# Substitutions in a minibinder for the Obg OCT domain

The surface covered by this binder is a stretch of helices and loops, mixing aromatic and charged side chains, on the OCT domain of the GTPase Obg from *Leifsonia xyli* subsp. *xyli*.

Target sequence: PKTVDDSGFVVKVEGGSEGPVYRVLGAKPERWVAQTDFQNDEAIGYLAARLAKLGVEDQLVRVGAVAGSTVVIGRENGVVFDWEP

Starting minibinder, 91 residues: MSVKEKILELFELIEEAFKDVDSPDIKEFIKEGKELVKNVDEKALKKLFRLEAYFVFDYADYIKNEELRERIANRFKEVIKELKEELEKKQ

Computed backbone of the complex, before any changes:
């Protein structure tokens, strides 16, 4: 259980040279990707599951993202994903 | 320092970081980490990966000091690397 509720996030749809980019901004998603060990395959799975529980996947679908869409979590140095719902 | 000692040192640091937090879940998390030293094998490595994820996603928010949070995250990474290397030596 969590004692701090900073789970708010937004998804911004941005233009990119290869189509829309979906940028996720929020204290918790950004902290999670900054602290995730991307050489830990289980941590990658946990990140995906926690983002889904937070509602990020639902919001991505709502704003038009599809399989293979580019998702960025964070600002200019954000972590880039090819999204696989 | 042996991998076993480094695992214990990590979870002692974690225990100190949470000393003022009264949470059965966190107490069990720390206990599970300390018990890894009983058998440092591939199962222990997999459990350590899971404990790393639990820290990042479930428990780190209890620690207000960002520097301490980052220190613990980095120590997890170092201990995991060293355990992987030790297991490869058994080949």

All structures and binding changes described here were computed, not measured. Each step altered the baseline, meaning the best design so far, and its substitutions were carried forward only if predicted binding improved.

## Step 1: F57M

The F57M variant was predicted to perform on par with the starting design, which remained the baseline. With either phenylalanine or the more flexible methionine at this helix 3 position, the binder could not be placed reliably on the target.

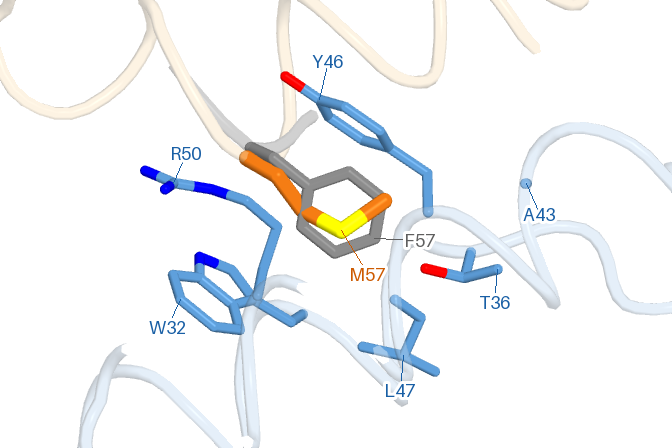
F57M near target Trp32, Tyr46, Leu47 and Arg50, with the old side chain gray, the new one orange and target residues blue. In every panel, a dashed line is a polar contact in that particular model; only those that persist from model to model count as bonds in the text.

## Step 2: F49E+F57M

F49E+F57M was an upgrade to predicted binding and became the baseline. Helix 3 now had a defined seat. Binder Glu49 touched target Asn40 and formed a backbone hydrogen bond with it, while binder Met57 nestled among target Trp32, Tyr46, Leu47 and Arg50, a largely hydrophobic setting suited to methionine. Since F57M alone had been neutral, the gain probably required F49E, by itself or in partnership.

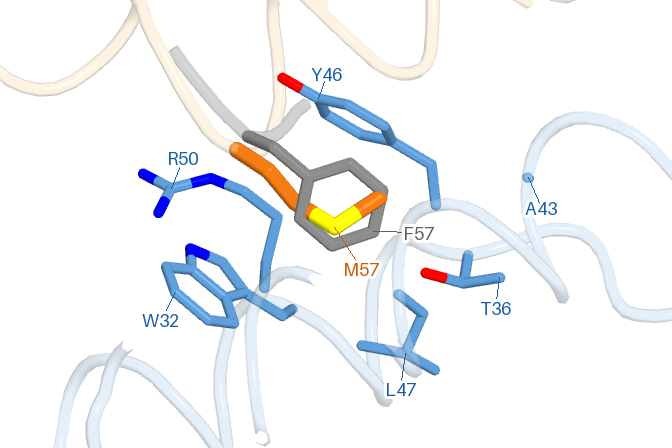
F57M among target Trp32, Tyr46, Leu47 and Arg50.

## Step 3: R50H+D58Q

The computed outcome of R50H+D58Q was negative for binding. In the baseline, binder Arg50 formed a salt bridge with target Glu42, and binder Asp58 formed another with the target's own Arg50. The variant had no dependable placement, plausibly because its largely neutral replacements gave up both charge pairs.

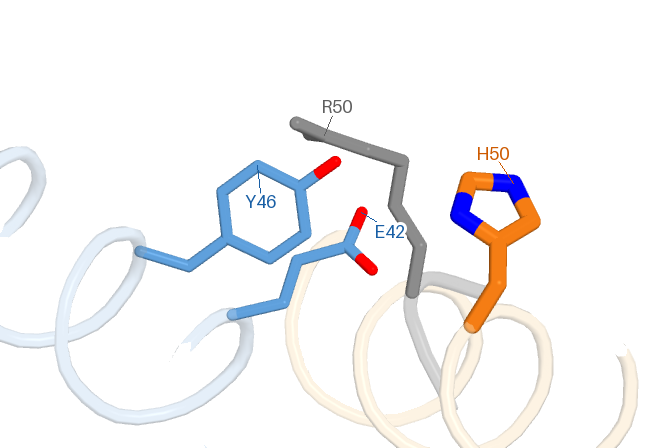
R50H beside target Glu42 and Tyr46.

## Step 4: E49L

With E49L, predicted binding was essentially untouched, so binder Glu49 stayed. Leucine kept the contacts with target Asn40 and also reached Glu42. Because an acid and a hydrocarbon served equally, the earlier gain may have owed more to removing phenylalanine than to adding charge.

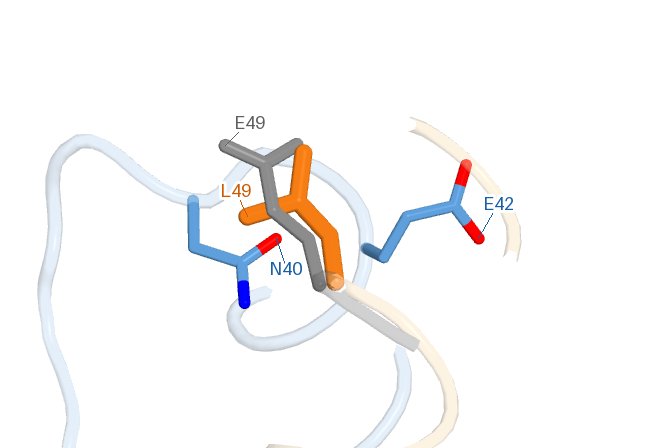
E49L beside target Asn40 and Glu42.

## Step 5: A53M

The A53M variant was predicted to perform far better than the baseline and replaced it. Binder Ala53, on helix 3, had touched target Ala43 and Tyr46. Methionine extended to Glu42 as well, probably filling space that a methyl group left empty.

The binder also shifted. Its Asp61 gained a backbone-to-backbone hydrogen bond with target Val4, its Lys46 lost a salt bridge to target Glu42, and its Glu49 lost the hydrogen bond to target Asn40 and approached the like-charged Asp37.

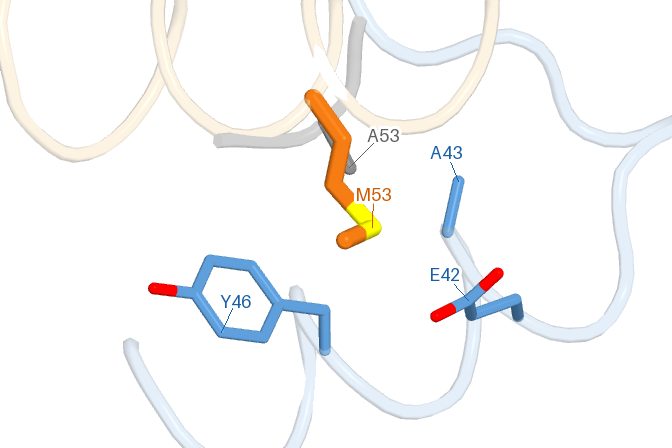
A53M against target Glu42, Ala43 and Tyr46.

## Step 6: K43E+E52K+K90N

K43E+E52K+K90N counted as an upgrade to modelled binding, and all three were kept. Binder Glu52 had only grazed target Gln35, whereas Lys52, a hydrogen-bond donor, bonded to its backbone. Binder Val56 gained a backbone hydrogen bond to target Arg31, while binder Glu70 and Lys77 let go of Gln35. Binder positions 43 and 90 made no lasting contact, so E52K was the likeliest contributor, though it was never tested alone.

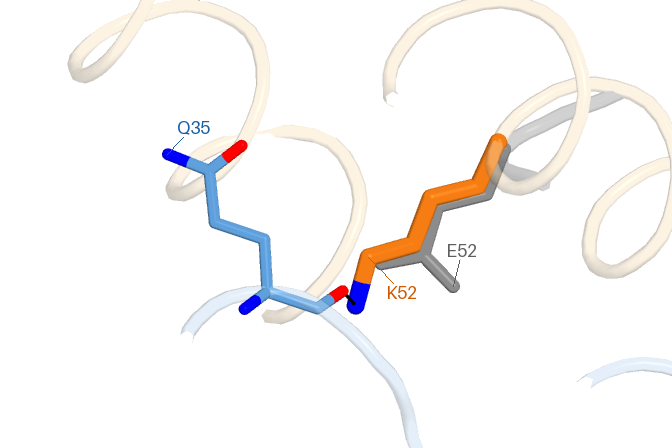
E52K beside target Gln35.

## Step 7: M57F+K81E

The computed outcome of M57F+K81E was flat, and the baseline stood. Phenylalanine lay against the same target residues as methionine, suggesting that this pocket accepted either hydrophobic side chain. Binder position 81, on helix 4, had no stable contact before or after.

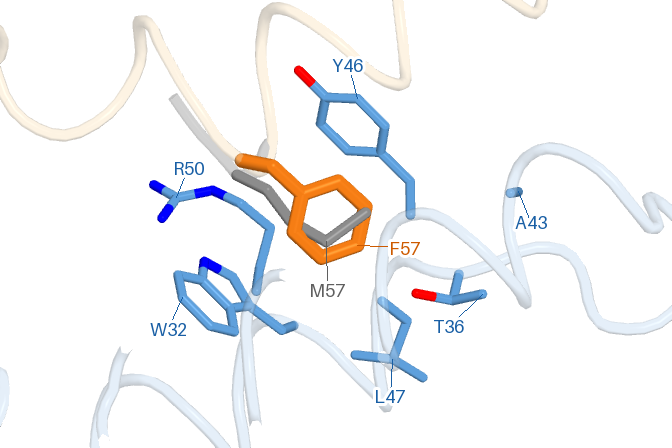
M57F among target Trp32, Tyr46, Leu47 and Arg50.

## Step 8: E49H+R50S+V56Y

With E49H+R50S+V56Y, binding was expected to be severely compromised. No reliable complex emerged. Binder Val56 had fitted against target Trp32 and Gln35, where tyrosine may have been too bulky, and serine could not replace the salt bridge from binder Arg50 to target Glu42. Neither effect could be separated from that of E49H.

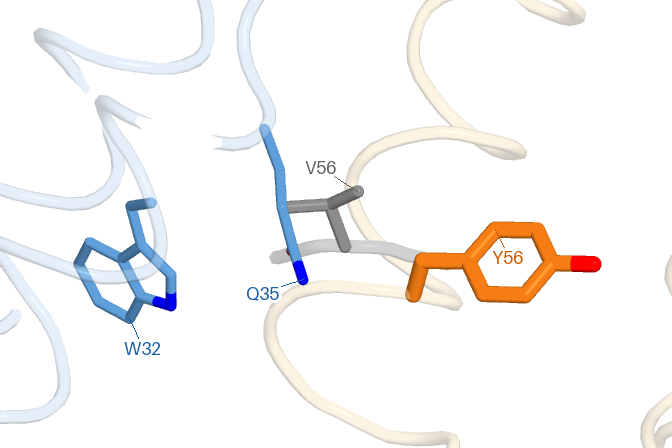
V56Y beside target Trp32 and Gln35.

## Step 9: D58W

The D58W variant was predicted to perform far worse than the baseline. Binder Asp58 had hydrogen-bonded to target Tyr46 and paired with target Arg50. Tryptophan brought a large ring and no negative charge, either of which could explain why the binder lost its defined position.

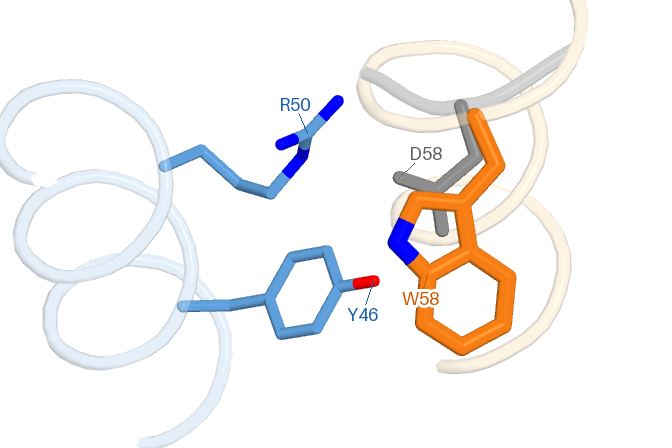
D58W laid onto the earlier design's pose, with target Tyr46 and Arg50.

## Step 10: R50E+K52M+M57G

R50E+K52M+M57G amounted to a large downgrade in predicted binding. The binder no longer docked convincingly, and each substitution offered a possible cause. Glutamate at binder position 50 would repel target Glu42, methionine lacked the amine for bonding to target Gln35, and glycine would empty the pocket that binder Met57 had filled.

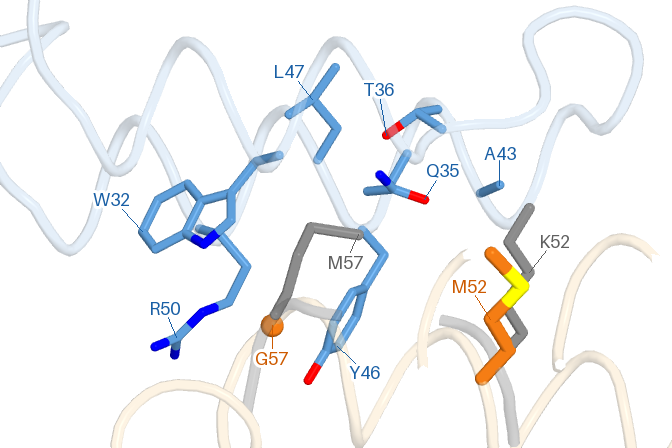
M57G and K52M with target Trp32, Gln35, Tyr46, Leu47 and Arg50.

## Step 11: R50N+M53V+D61A

The computed outcome of R50N+M53V+D61A was strongly negative. Binder Asp61 had formed salt bridges with target Lys28 and Arg31. The variant removed that charge, neutralized binder Arg50 and shortened the side chain at 53. Its placement became uncertain, and any of these losses could have contributed.

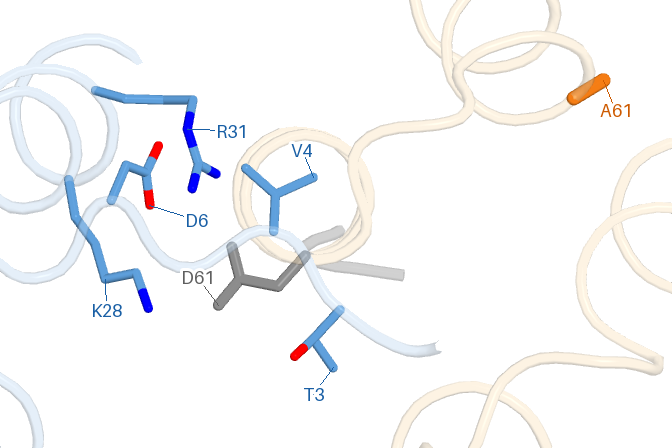
D61A laid onto the earlier design's pose, with target Val4, Asp6, Lys28 and Arg31.

## Step 12: M57I+Y62A

With M57I+Y62A, modelled binding was compromised. Isoleucine still occupied the pocket, but the backbone hydrogen bond to target Arg50 disappeared, as did those from binder Val56 to target Arg31 and Trp32. Branching close to the backbone may have hindered the helix's approach. However, Y62A also removed a contact with target Thr3, and binder Lys84 lost a salt bridge to target Asp37.

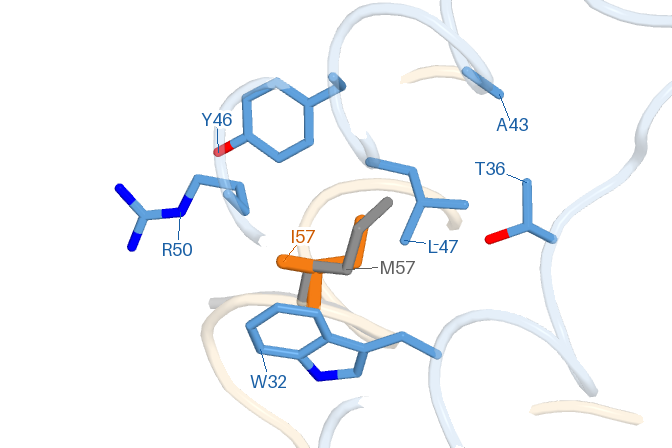
M57I among target Trp32, Tyr46, Leu47 and Arg50.

## Step 13: Y54T+M57W

The Y54T+M57W variant was predicted to perform far worse than the baseline. Binder Tyr54 and Met57 had both leaned on target Tyr46, and their replacements yielded no trustworthy arrangement. Threonine may have been too short to reach that ring, or tryptophan too large for the pocket.

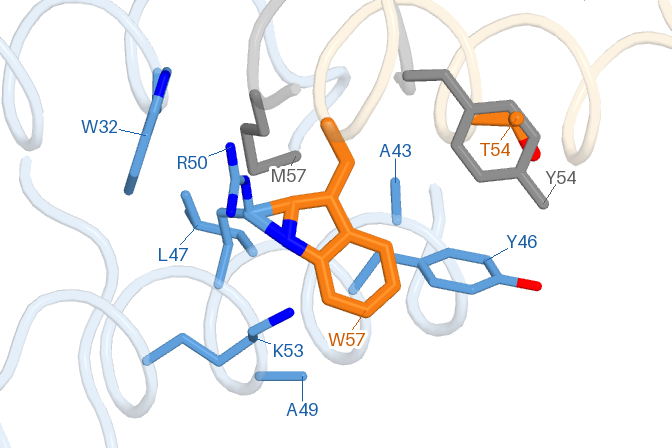
M57W and Y54T with target Trp32, Tyr46, Leu47 and Arg50.

## Step 14: D58I

D58I was a large downgrade to predicted binding. The binder stayed docked, but isoleucine merely brushed target Arg50, losing both the salt bridge and the contacts with target Tyr46. Together with D58W, this suggested that the site needed aspartate's polar interactions, which hydrophobic bulk could not replace.

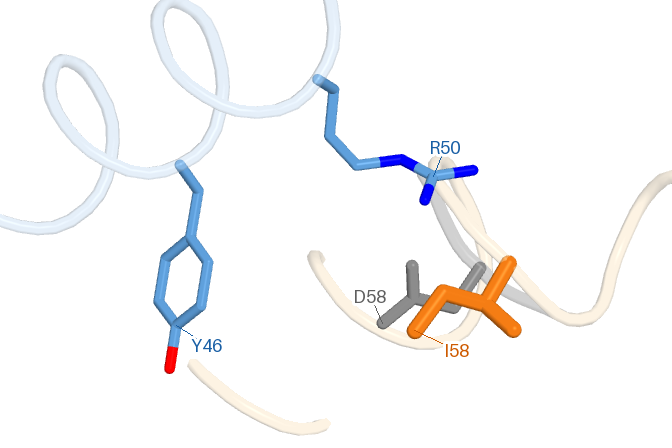
D58I beside target Tyr46 and Arg50.

## Step 15: K52Y+V56M+M57F

The computed outcome of K52Y+V56M+M57F was sharply negative. No clear binding mode remained. Phenylalanine at binder position 57 had been tolerated in step 7, so suspicion fell on losing lysine's hydrogen bond to target Gln35, or on crowding target Trp32 with a residue longer than valine.

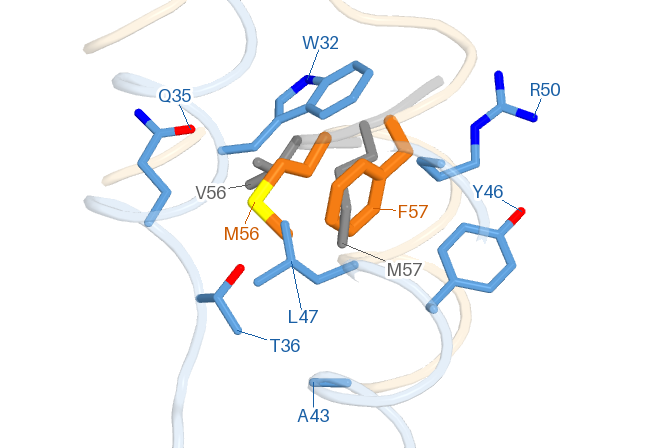
M57F and V56M with target Trp32, Gln35, Tyr46 and Leu47.

## Step 16: Y54I+I63Y

With Y54I+I63Y, binding was expected to be badly compromised. The variant could not be positioned with confidence. It lacked the aromatic ring that binder Tyr54 had laid against target Tyr46, a plausible cause. Binder Ile63, in a loop, had scarcely met target Val4, although a larger residue there might also have interfered.

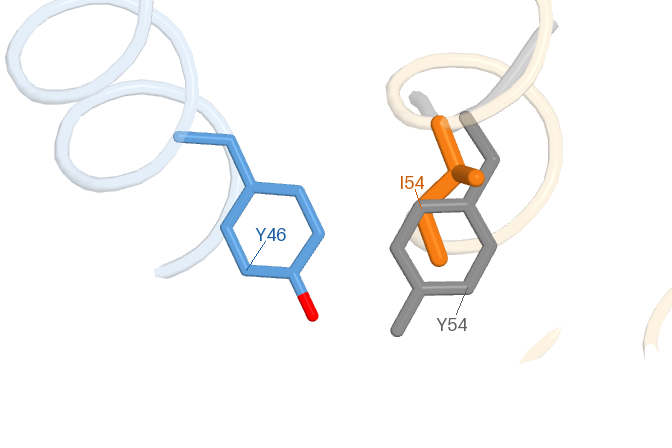
Y54I beside target Tyr46.

## Step 17: M57D

The M57D variant was predicted to perform far worse than the baseline. Methionine had been tucked against target Trp32, Tyr46 and Leu47, and with aspartate the binder found no settled position. The likely reason was that a short, charged side chain supplied little packing and was costly to pull out of water.

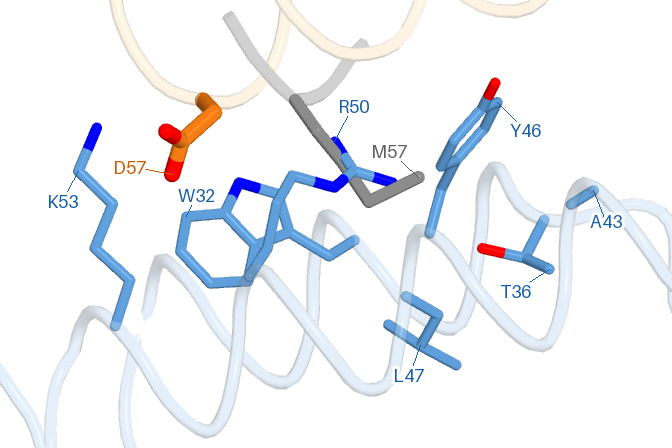
M57D among target Trp32, Tyr46, Leu47 and Arg50.

## Step 18: E12D+M53I

E12D+M53I was an upgrade to predicted binding and became the baseline. Isoleucine kept methionine's contacts with target Glu42, Ala43 and Tyr46, and binder Arg50 now rested against Glu42 in addition to pairing with its charge. Binder position 12, on helix 1, made no consistent contact. A snugger fit of the less flexible isoleucine was therefore a reasonable inference, but M53I was not isolated.

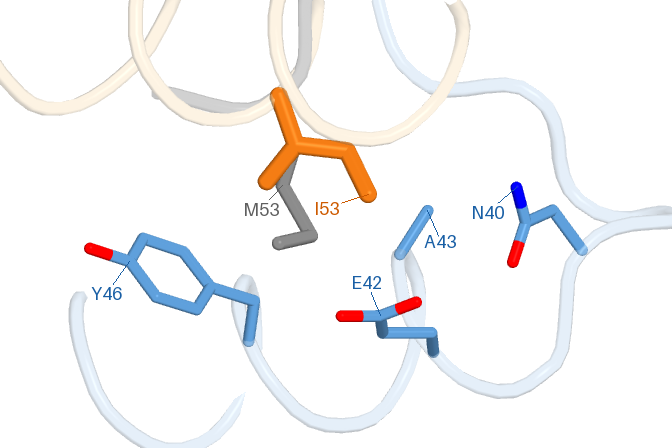
M53I against target Glu42, Ala43 and Tyr46.

## Step 19: I53F+K64E+V79I

The computed outcome of I53F+K64E+V79I was flat, so none was kept. Phenylalanine covered the same target residues as isoleucine. Binder Glu64 reached target Val4 and binder Glu49 hydrogen-bonded to target Asn40, but binder Arg50 lost its packing against Glu42, and these changes may have cancelled out. Binder position 79 stayed off the interface.

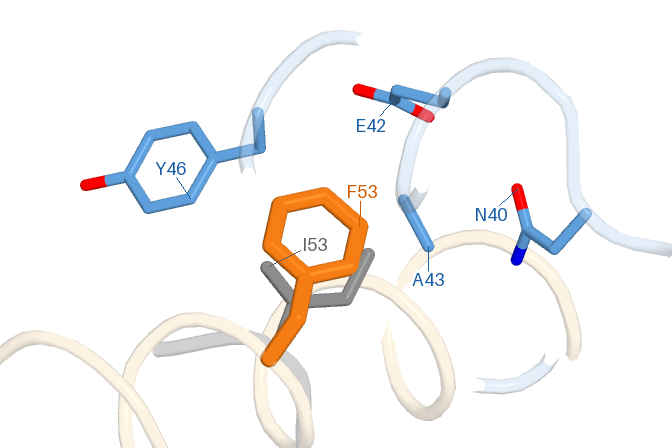
I53F against target Glu42, Ala43 and Tyr46.

## The final design

The best design came from step 18. It carried E12D+K43E+F49E+E52K+A53I+F57M+K90N, had a confidently modelled interface, and was predicted to bind far better than the start.

Final sequence: MSVKEKILELFDLIEEAFKDVDSPDIKEFIKEGKELVKNVDEEALKKLERLKIYFVMDYADYIKNEELRERIANRFKEVIKELKEELEKNQ

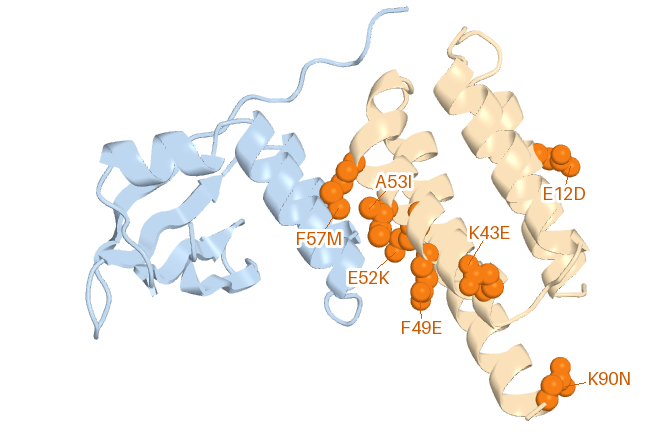
The whole final complex, with the target pale blue, the binder pale orange and side chains that differ from the start as orange spheres.

## What this target wants from a binder

The predictions favored a helix with a hydrophobic center set against target Trp32, Ala43, Tyr46 and Leu47. Binder position 53 called for a nonpolar side chain larger than alanine, with methionine, isoleucine and phenylalanine all serving. Position 57 suited methionine or phenylalanine. Binder Tyr54 and Val56 flanked this center and appeared worth keeping, though they were only changed in combinations.

Around the center, the predictions favored complementary polar groups. The clearest case was binder Asp58, facing target Tyr46 and Arg50. Combined substitutions also supported binder Arg50 opposite target Glu42, binder Asp61 opposite target Lys28 and Arg31, and binder Lys52 at the backbone of target Gln35.

The clearest choices to avoid were aspartate at binder position 57 and hydrophobic replacements at 58. Less directly, the predictions argued against phenylalanine at 49, loss of the positive charge at 50, larger residues at 56, and glycine, isoleucine or tryptophan at 57.